Target, cytidine deaminase: MTESDRKTPIDALFDAAGSVRERAHAPYSRFRVGAAVIDETGALHTGCNVENAAYPEGICAEAAAIAAMVASGGRRIRAIAVIGSGAAMTTPCGGCRQRIREFADADTRIHLHDPATDSRHSLSLEELLPLAFGPANLKDEIR

Starting binder, a 68-residue minibinder: LSENEAKRAVRREAERFLRQMGYPPAEKGIRIEIKKIVLSKKYNRWLALVRIIFPEGAVDEIFHVNAN

Backbone model:
């Protein structure tokens, strides 16, 4: 009948990244990461990190989500969320930022979650580099 | 960037993002409120608490915008 019971697209993106995170294979670090990508058609793709005893053979969540997108025919990232399982906000590492950049523009929004303040952050890919991230948010900066 | 220029940049970025997602705000009845904006001198960027109000509910995100 209607689509009035749908989640917002932002909630859907974060929920997808969080749900797939729980499926991560991370026995060595015990640090699970989930990623969700919206492609140019609006389709959603997910991936989680898959660790390996030979550490260089690990696959980050972002790479897995991008691979799923490409395999399904998606060619561009419109938005991506990355959610870790630690106490600090998880951001894409340098290699993963390059993987994202291959399919994105400099101003593509990257969505992150800061568990310390339970806040969601929107940054451009360009704004991720170079960051000395603490729990920087409006609460800490407001007087 | 002045605070007013930063607010306009944040609104423009939020609107651009929503249009790219297939949610042009005027056509979809989506409102964008900048609840608070501060200049983080430590990180040299503006941090804006943005509320995006969809017909089905509201979500908050902190938008980062470079101070330059």
């Amino acid at each position: 009948m209607t689509e009035s019971d749908r989640k917002t697209p932002i909630d859907a993106l974060f929920d997808a990244a969080g749900s797939v995170r729980e499926r991560a294979h991370a026995p060595y670090s015990r640090f699970r990461v989930g990623a969700a990508v919206i492609d140019e058609t609006g389709a959603l793709h997910t991936g989680c990190n898959v660790e390996n005893a030979a550490y260089p053979e690990g696959i980050c969540a972002e790479a897995a989500a991008i691979a799923a997108m490409v395999a399904s025919g998606g060619r561009r990232i419109r938005a991506i969320a990355v959610i870790g399982s630690g106490a600090a906000m998880t951001t894409p590492c340098g290699g993963c930022r390059q993987r994202i950049r291959e399919f994105a523009d400099a101003d593509t929004r990257i969505h992150l979650h800061d568990p310390a303040t339970d806040s969601r952050h929107s940054l451009s890919l360009e704004e991720l580099l170079p960051l000395a991230f603490g729990p920087a948010n409006l609460k800490d900066e407001i007087r | 960037l002045s605070e007013n220029e930063a607010k306009r940049a944040v609104r423009r970025e939020a609107e651009r993002f929503l249009r790219q997602m297939g949610y042009p705000p005027a056509e979809k009845g989506i409102r964008i409120e900048i609840k608070k904006i501060v200049l983080s001198k430590k990180y040299n960027r503006w941090l804006a608490l943005v509320r995006i109000i969809f017909p089905e509910g509201a979500v908050d995100e902190i938008f980062h915008v470079n101070a330059n």

The site centres on the target strand carrying Arg120, His121, Ser122 and Leu123, which pairs with the binder's third strand through backbone hydrogen bonds. On one side, the binder's helix faces target Pro9, Ile10, Asp107 and Arg109. On the other, its first two strands reach target Glu127, Leu138, Glu141 and Ile142.

All structures and outcomes here are computed, with each change in binding reflecting how a model judges the variant's interface, and nothing is measured. Edits are always in the binder, and each variant is built on and compared with the incumbent, the best design so far.

Combining Phe17Leu, Tyr23Ile and Ile62Gln is predicted to be strongly unfavorable for binding. In the starting design, Phe17 lies against target Ile10, Arg109 and His111, Tyr23 hydrogen-bonds to target Arg6, and Ile62 pairs with the target strand. Glutamine favors strands less than isoleucine does, which may matter, but the variant has no reliable pose to inspect.

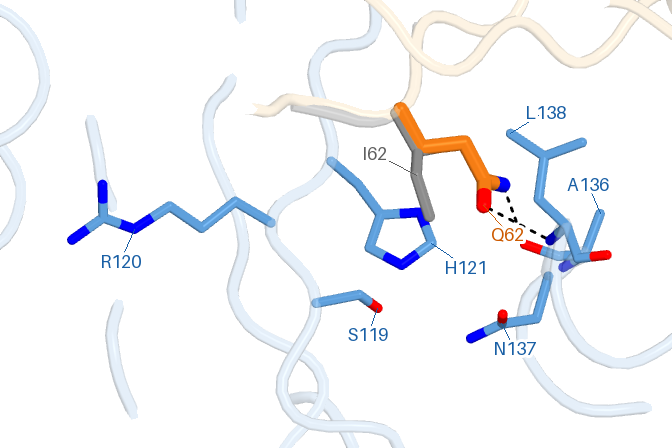
Ile62Gln near target Ser119, Arg120 and His121, with the old side chain gray, the new one orange and target residues blue. These views use one predicted model apiece and draw its polar contacts as dashes; a bond that most other predictions lack is treated as absent in the text.

Consider Tyr23Gln, Arg45Tyr and Phe63Val. Relative to the incumbent, predicted affinity is sharply lowered. The edits replace a ring on target Pro9, a hydrogen-bond donor to the backbone of target Glu127, and a ring on target Arg109 and Ser122. The model cannot place this binder with confidence, so the responsible change is unclear.

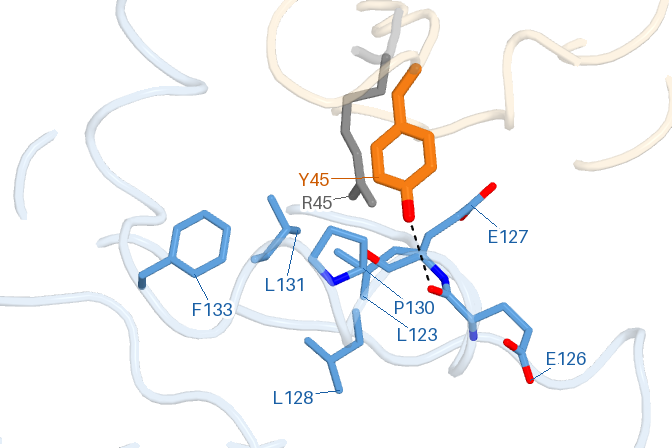
Arg45Tyr beside target Glu127, Pro130 and Leu131.

Following Met21Phe, Tyr43Met and Asn66Ala, the modelled complex shows badly impaired binding. At helix position 21, packing shifts from target Ile38 to Pro9 and Ile10. Loop residue 43 loses its faint contacts, and residue 66 still only grazes target Glu127. Binder Gln20 actually gains hydrogen bonds, so the contacts leave the size of the drop unexplained.

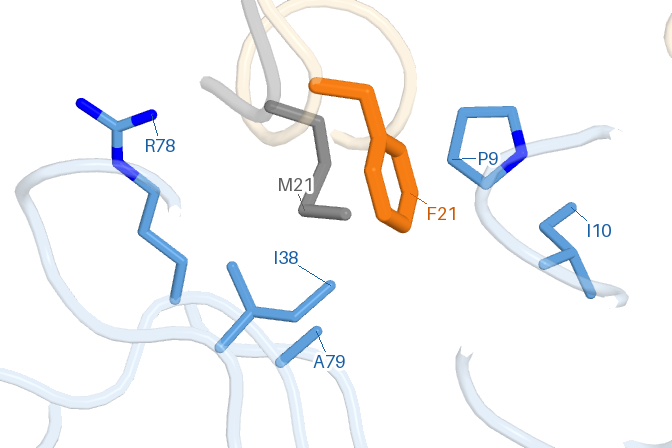
Met21Phe among target Pro9, Ile10 and Ile38.

On this prediction, Tyr23Lys with Phe63Thr would make binding much weaker. No dependable pose emerges. Lysine puts a positive charge where tyrosine meets target Arg6, and threonine offers target Arg109 far less surface than phenylalanine. Both variants that remove these two rings fare poorly, suggesting that at least one matters.

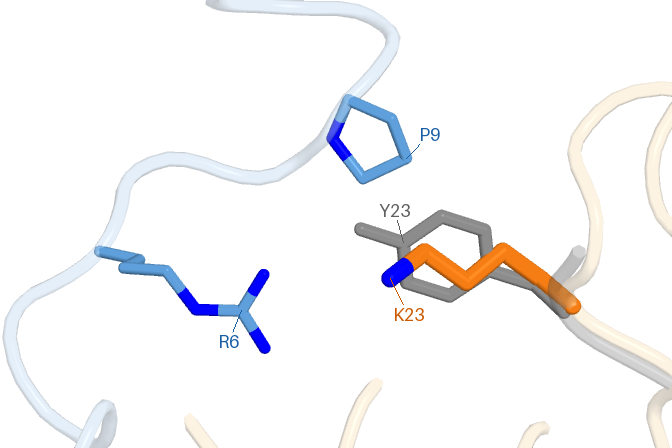
Tyr23Lys near target Arg6 and Pro9, laid onto the earlier design's pose.

If we introduce Lys36Leu and Leu47Ile, we expect much looser binding. Lys36, on the first strand, rests against target Ile142, and Leu47, on the second, against target Leu138. Neither replacement keeps a steady contact. The binder's helix picks up some packing, but apparently too little to offset a weakened hold on the target's C-terminal end.

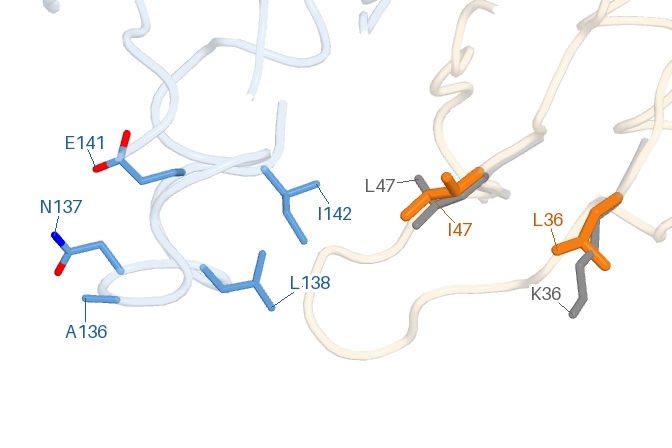
Leu47Ile and Lys36Leu facing target Leu138, Glu141 and Ile142.

Predicted binding after Leu47Ile, Phe63Tyr and His64Phe is far worse than the incumbent's. This time Ile47 does reach target Leu138, and Tyr63 keeps the old ring's partners. Phe64 packs against target Leu123 and Phe133, but histidine's hydrogen bond to target His121 and its backbone pairing with Ser122 both disappear. Fraying of the strand pair is a plausible cause.

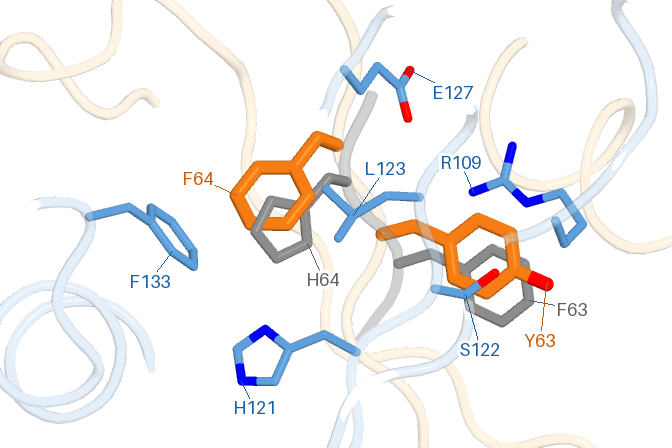
His64Phe and Phe63Tyr beside target Arg109, His121, Ser122 and Leu123.

The combination of Phe17Gln, Ile52Thr and Val59Ala is predicted to be favorable for binding. Gln17 gives up target Ile10, stays against Arg109 and His111, and adds a hydrogen bond to Ser122 that phenylalanine cannot make. An amide seems suited to this fairly polar patch. Ala59 keeps target Ile10 but drops Thr8, while residue 52 remains marginal. Binder Gln20, Met21 and Glu61 also gain packing. No edit can claim sole credit, and all three carry forward in the new incumbent.

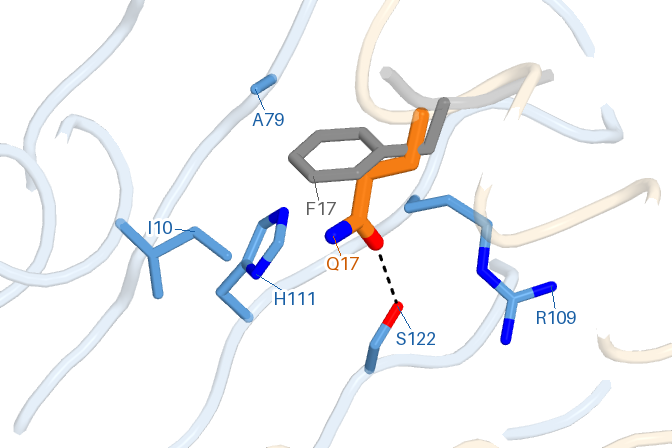
Phe17Gln among target Ile10, Arg109, His111 and Ser122.

Consider Ile62Asp with Phe63Asn. Computed affinity falls steeply, and the pose becomes uncertain. In the incumbent, Ile62 bonds to the backbone of target Arg120 and Ser122 and packs against His121 and Ile142, while Phe63 covers target Ser122. Aspartate and asparagine are poor strand formers and offer little nonpolar surface, so both pairing and packing probably suffer.

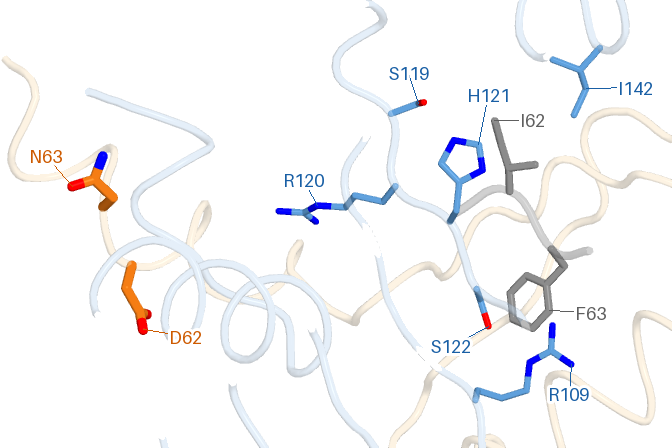
Ile62Asp and Phe63Asn along target Arg120, His121 and Ser122, laid onto the earlier design's pose.

Following Glu56Thr and His64Tyr, the complex shows essentially unchanged predicted binding, and the incumbent stays. Loop residue 56 trades packing on target Thr8 for a hydrogen bond to the backbone of Lys7. Tyr64 loses contact with target Glu127 but preserves the hydrogen bonds to Arg109, His121 and Ser122. Unlike phenylalanine, tyrosine has a polar group on its ring, which may be why it is tolerated here.

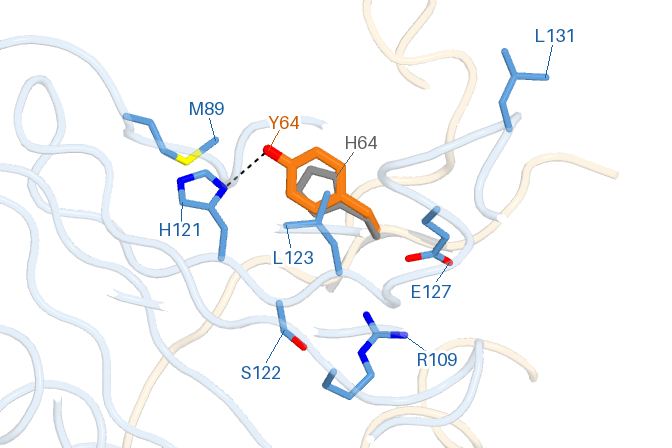
His64Tyr beside target Arg109, His121, Ser122 and Leu123.

By the model's estimate, Lys36Asp, Glu61Gln and His64Gln would make binding far weaker. In the incumbent, Lys36 hydrogen-bonds to the backbone of target Arg143, Glu61 to target His111, and His64 to target His121. The edits reverse one charge, neutralize another near target Arg120, and remove a ring. Any could hurt, and there is no trustworthy pose to distinguish them.

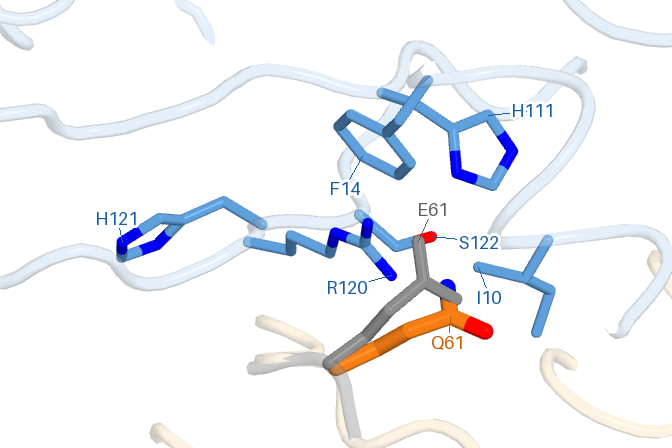
Glu61Gln near target Ile10, His111 and Arg120, laid onto the earlier design's pose.

With Gln17Phe, His64Ser and Asn66Pro, what we see is much looser binding in the model. Phe17 regains target Ile10 but forfeits the hydrogen bond to Ser122. Ser64 loses all of histidine's hydrogen bonds and merely brushes target Leu123 and Glu127. Pro66, which has no backbone NH, loses the bond to target Glu127. The end of the third strand appears to let go, despite a new salt bridge from binder Arg45 to target Glu127.

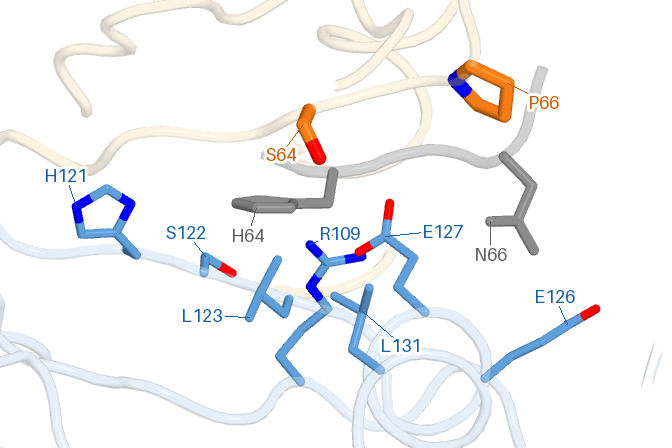
His64Ser and Asn66Pro near target His121, Ser122, Leu123 and Glu127.

Binding after Arg45Gln and Glu56Gly is predicted to be better than the incumbent's. Gln45 keeps both the packing on target Glu127 and the hydrogen bond to its backbone, so a positive charge seems unnecessary there. Gly56 leaves target Thr8 and only skims Asp5 and Arg6, while binder Tyr43 gains packing on target Pro130. Glycine may relax the loop, though the contacts do not settle which edit helps. Both are kept in the new incumbent.

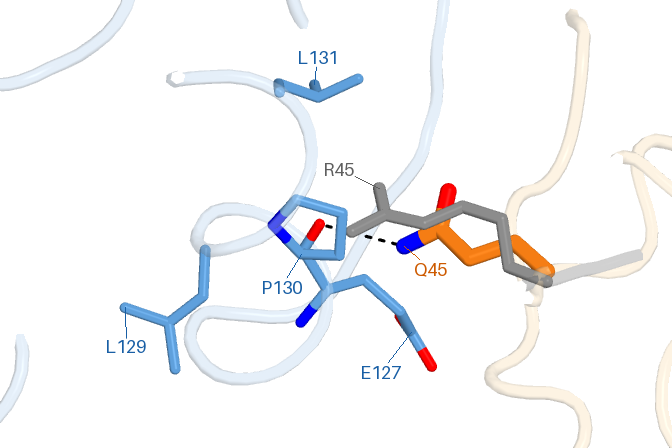
Arg45Gln beside target Glu127, Pro130 and Leu131.

Together, Glu13Val, Phe54Met and Phe63Arg are predicted to be highly unfavorable for binding. The model finds no convincing arrangement. Valine cannot make Glu13's salt bridge to target Arg109, and Arg63 would bring a like charge near that same residue. Methionine also replaces the flat ring lying across target Thr8, Pro9 and Ile10, so electrostatics and packing are both suspects.

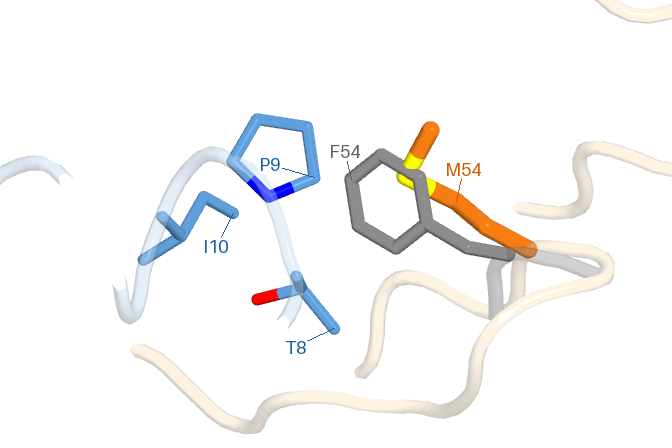
Phe54Met against target Thr8, Pro9 and Ile10, laid onto the earlier design's pose.

Take Phe54Arg, Glu61Met and Ile62Val. Relative to the incumbent, expected affinity is greatly lowered, again without a reliable pose. Arginine seems a poor match for the nonpolar target Pro9 and Ile10, and methionine removes the carboxylate that bonds to target His111. Valine suits a strand but has less reach toward target His121 and Ile142. Their separate costs are unknown.

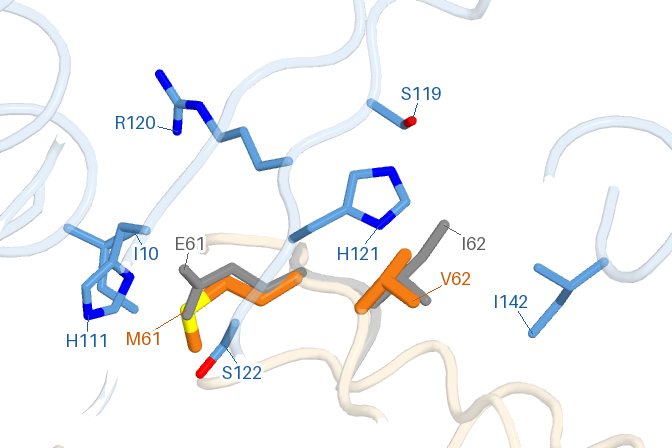
Glu61Met and Ile62Val near target His111, Arg120 and His121, laid onto the earlier design's pose.

After Phe63Tyr, His64Tyr and Asn66Ala, the modelled complex shows severely impaired binding. Tyr63 adds contact with target Arg109. Tyr64 retains its bonds to target His121 and Ser122 but loses the backbone bond to Arg109 and the packing this incumbent has on Glu127, Leu131 and Leu138. Ala66 loses its bond to target Glu127, and the binder's hold on target Glu141 and Ile142 weakens. Since Tyr64 is tolerated in an earlier variant, the other edits or the changed background probably contribute.

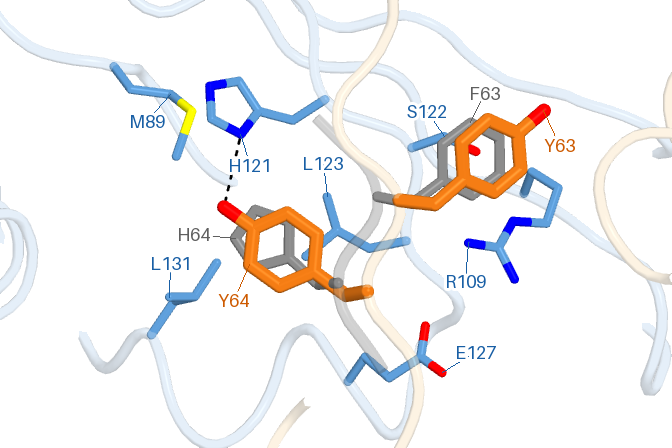
His64Tyr and Phe63Tyr beside target Arg109, His121, Ser122 and Leu123.

On this prediction, Gln17Phe with His64Glu would weaken binding drastically. The binder has no well-defined placement. Phenylalanine cannot supply Gln17's hydrogen bond to target Ser122, and glutamate puts a negative charge among target Leu123, Leu131, Leu138 and the acidic Glu127. Phe17 is compatible with a defined pose in the starting design, which makes Glu64 the likelier problem.

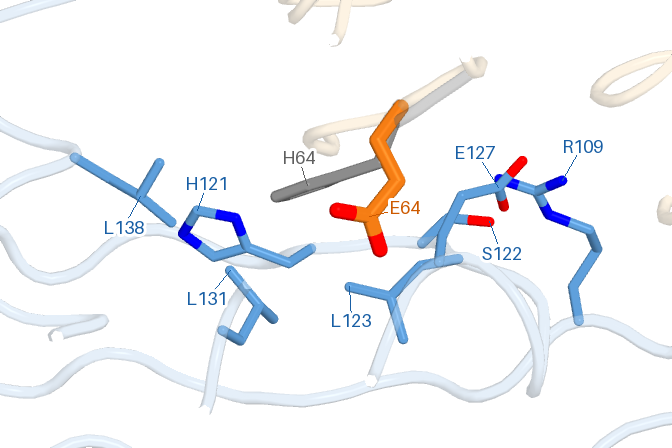
His64Glu among target His121, Leu123, Glu127 and Leu131, laid onto the earlier design's pose.

If we introduce Tyr23Phe, Tyr43Arg and Ala59Met, the model gives us much looser binding and no credible pose. Phe23 keeps a ring available for target Pro9 and looks the mildest change. Arginine replaces a ring on the nonpolar target Pro130 and Leu138, and methionine may crowd the spot where Ala59 meets target Thr8 and Ile10.

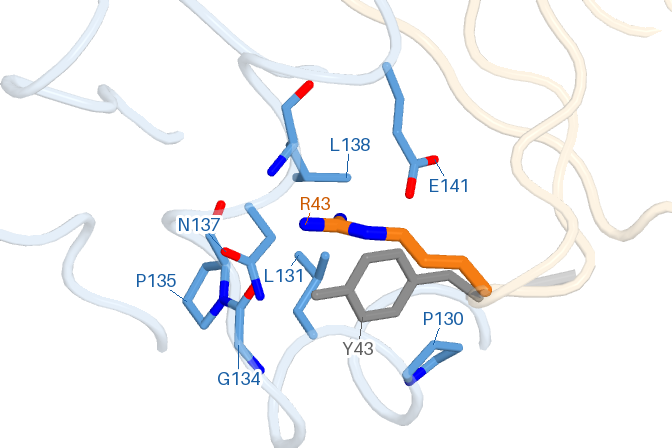
Tyr43Arg near target Pro130, Leu138 and Glu141, laid onto the earlier design's pose.

Computed binding after Gln17Ser, Val38Gln and Lys42Leu is worse than the incumbent's. Ser17 still touches target Arg109 but loses His111 and the hydrogen bond to Ser122, presumably because it is too short. Gln38 keeps target Ile142 and adds a bond to the backbone of Glu141, and Leu42 finds target Asn137. These peripheral gains apparently fail to offset the loss at position 17.

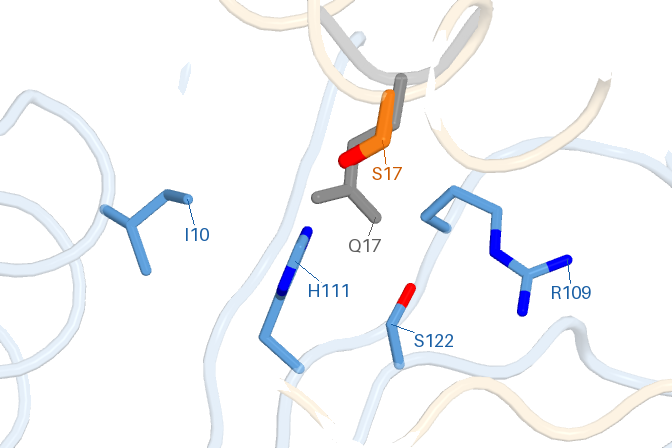
Gln17Ser near target Arg109, His111 and Ser122.

The set Leu47Arg, Glu61Ile and Asn66Trp is predicted to be unfavorable for binding. Arg47 exchanges packing on target Ile142 for a salt bridge to Glu141. Ile61 packs more widely along the target strand but cannot hydrogen-bond to His111, while Trp66 keeps the backbone bond to target Glu127 and adds contact with Glu126. Binder Gln17 also loses its bond to target Ser122, suggesting that extra packing is a poor substitute for the central polar contacts.

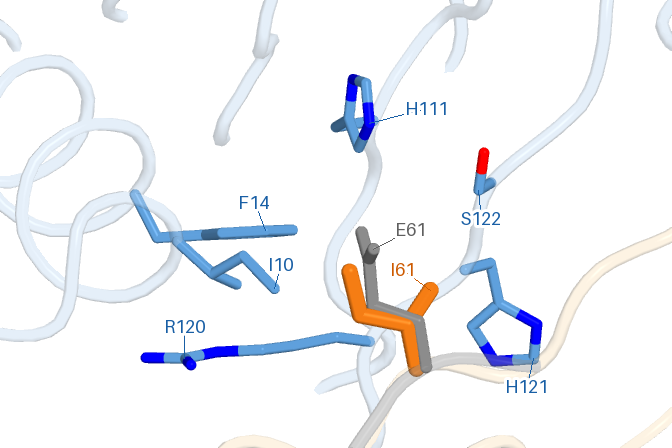
Glu61Ile among target Ile10, His111, Arg120 and Ser122.

The best design overall carries Phe17Gln, Arg45Gln, Ile52Thr, Glu56Gly and Val59Ala. It is predicted to bind better than the starting design, and its interface is modelled with confidence.

Final binder: LSENEAKRAVRREAERQLRQMGYPPAEKGIRIEIKKIVLSKKYNQWLALVRTIFPGGAADEIFHVNAN

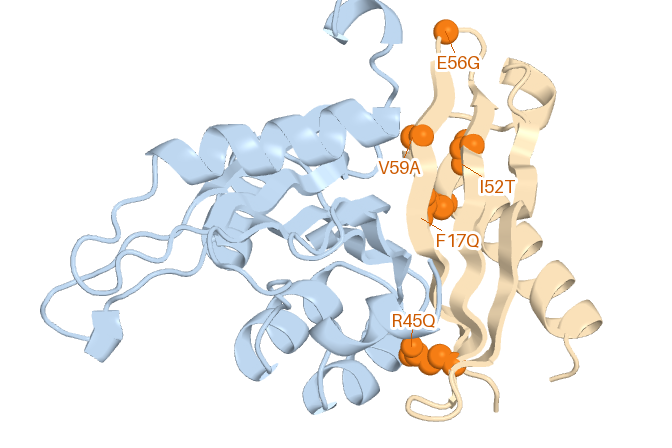
The whole final complex, with the target pale blue, the binder pale orange and side chains that differ from the start as orange spheres.

What the predictions favor for this target is an intact strand pair at binder positions 61 to 64, although every variant bundles edits, so individual preferences are inferences. That means glutamate at 61 for target His111, isoleucine at 62, phenylalanine at 63, and a ring capable of hydrogen bonding at 64, preferably histidine. Asn66 extends the hold to target Glu127.

On the helix, the favored arrangement has Glu13 and Arg16 pairing with target Arg109 and Asp107, and a polar side chain at 17 long enough to reach target Ser122. Binder Met21, Tyr23, Phe54 and the small Ala59 cover the patch around target Pro9 and Ile10. On the other flank, binder Lys36, Val38, Tyr43 and Leu47 pack around target Pro130, Leu138 and Ile142, while a neutral glutamine suffices at 45 and glycine is accommodated at 56.

The predictions argue against poor strand formers in the third strand, small or acidic residues at 64, new charges on the nonpolar patches, and trading central hydrogen bonds for extra contacts at the rim.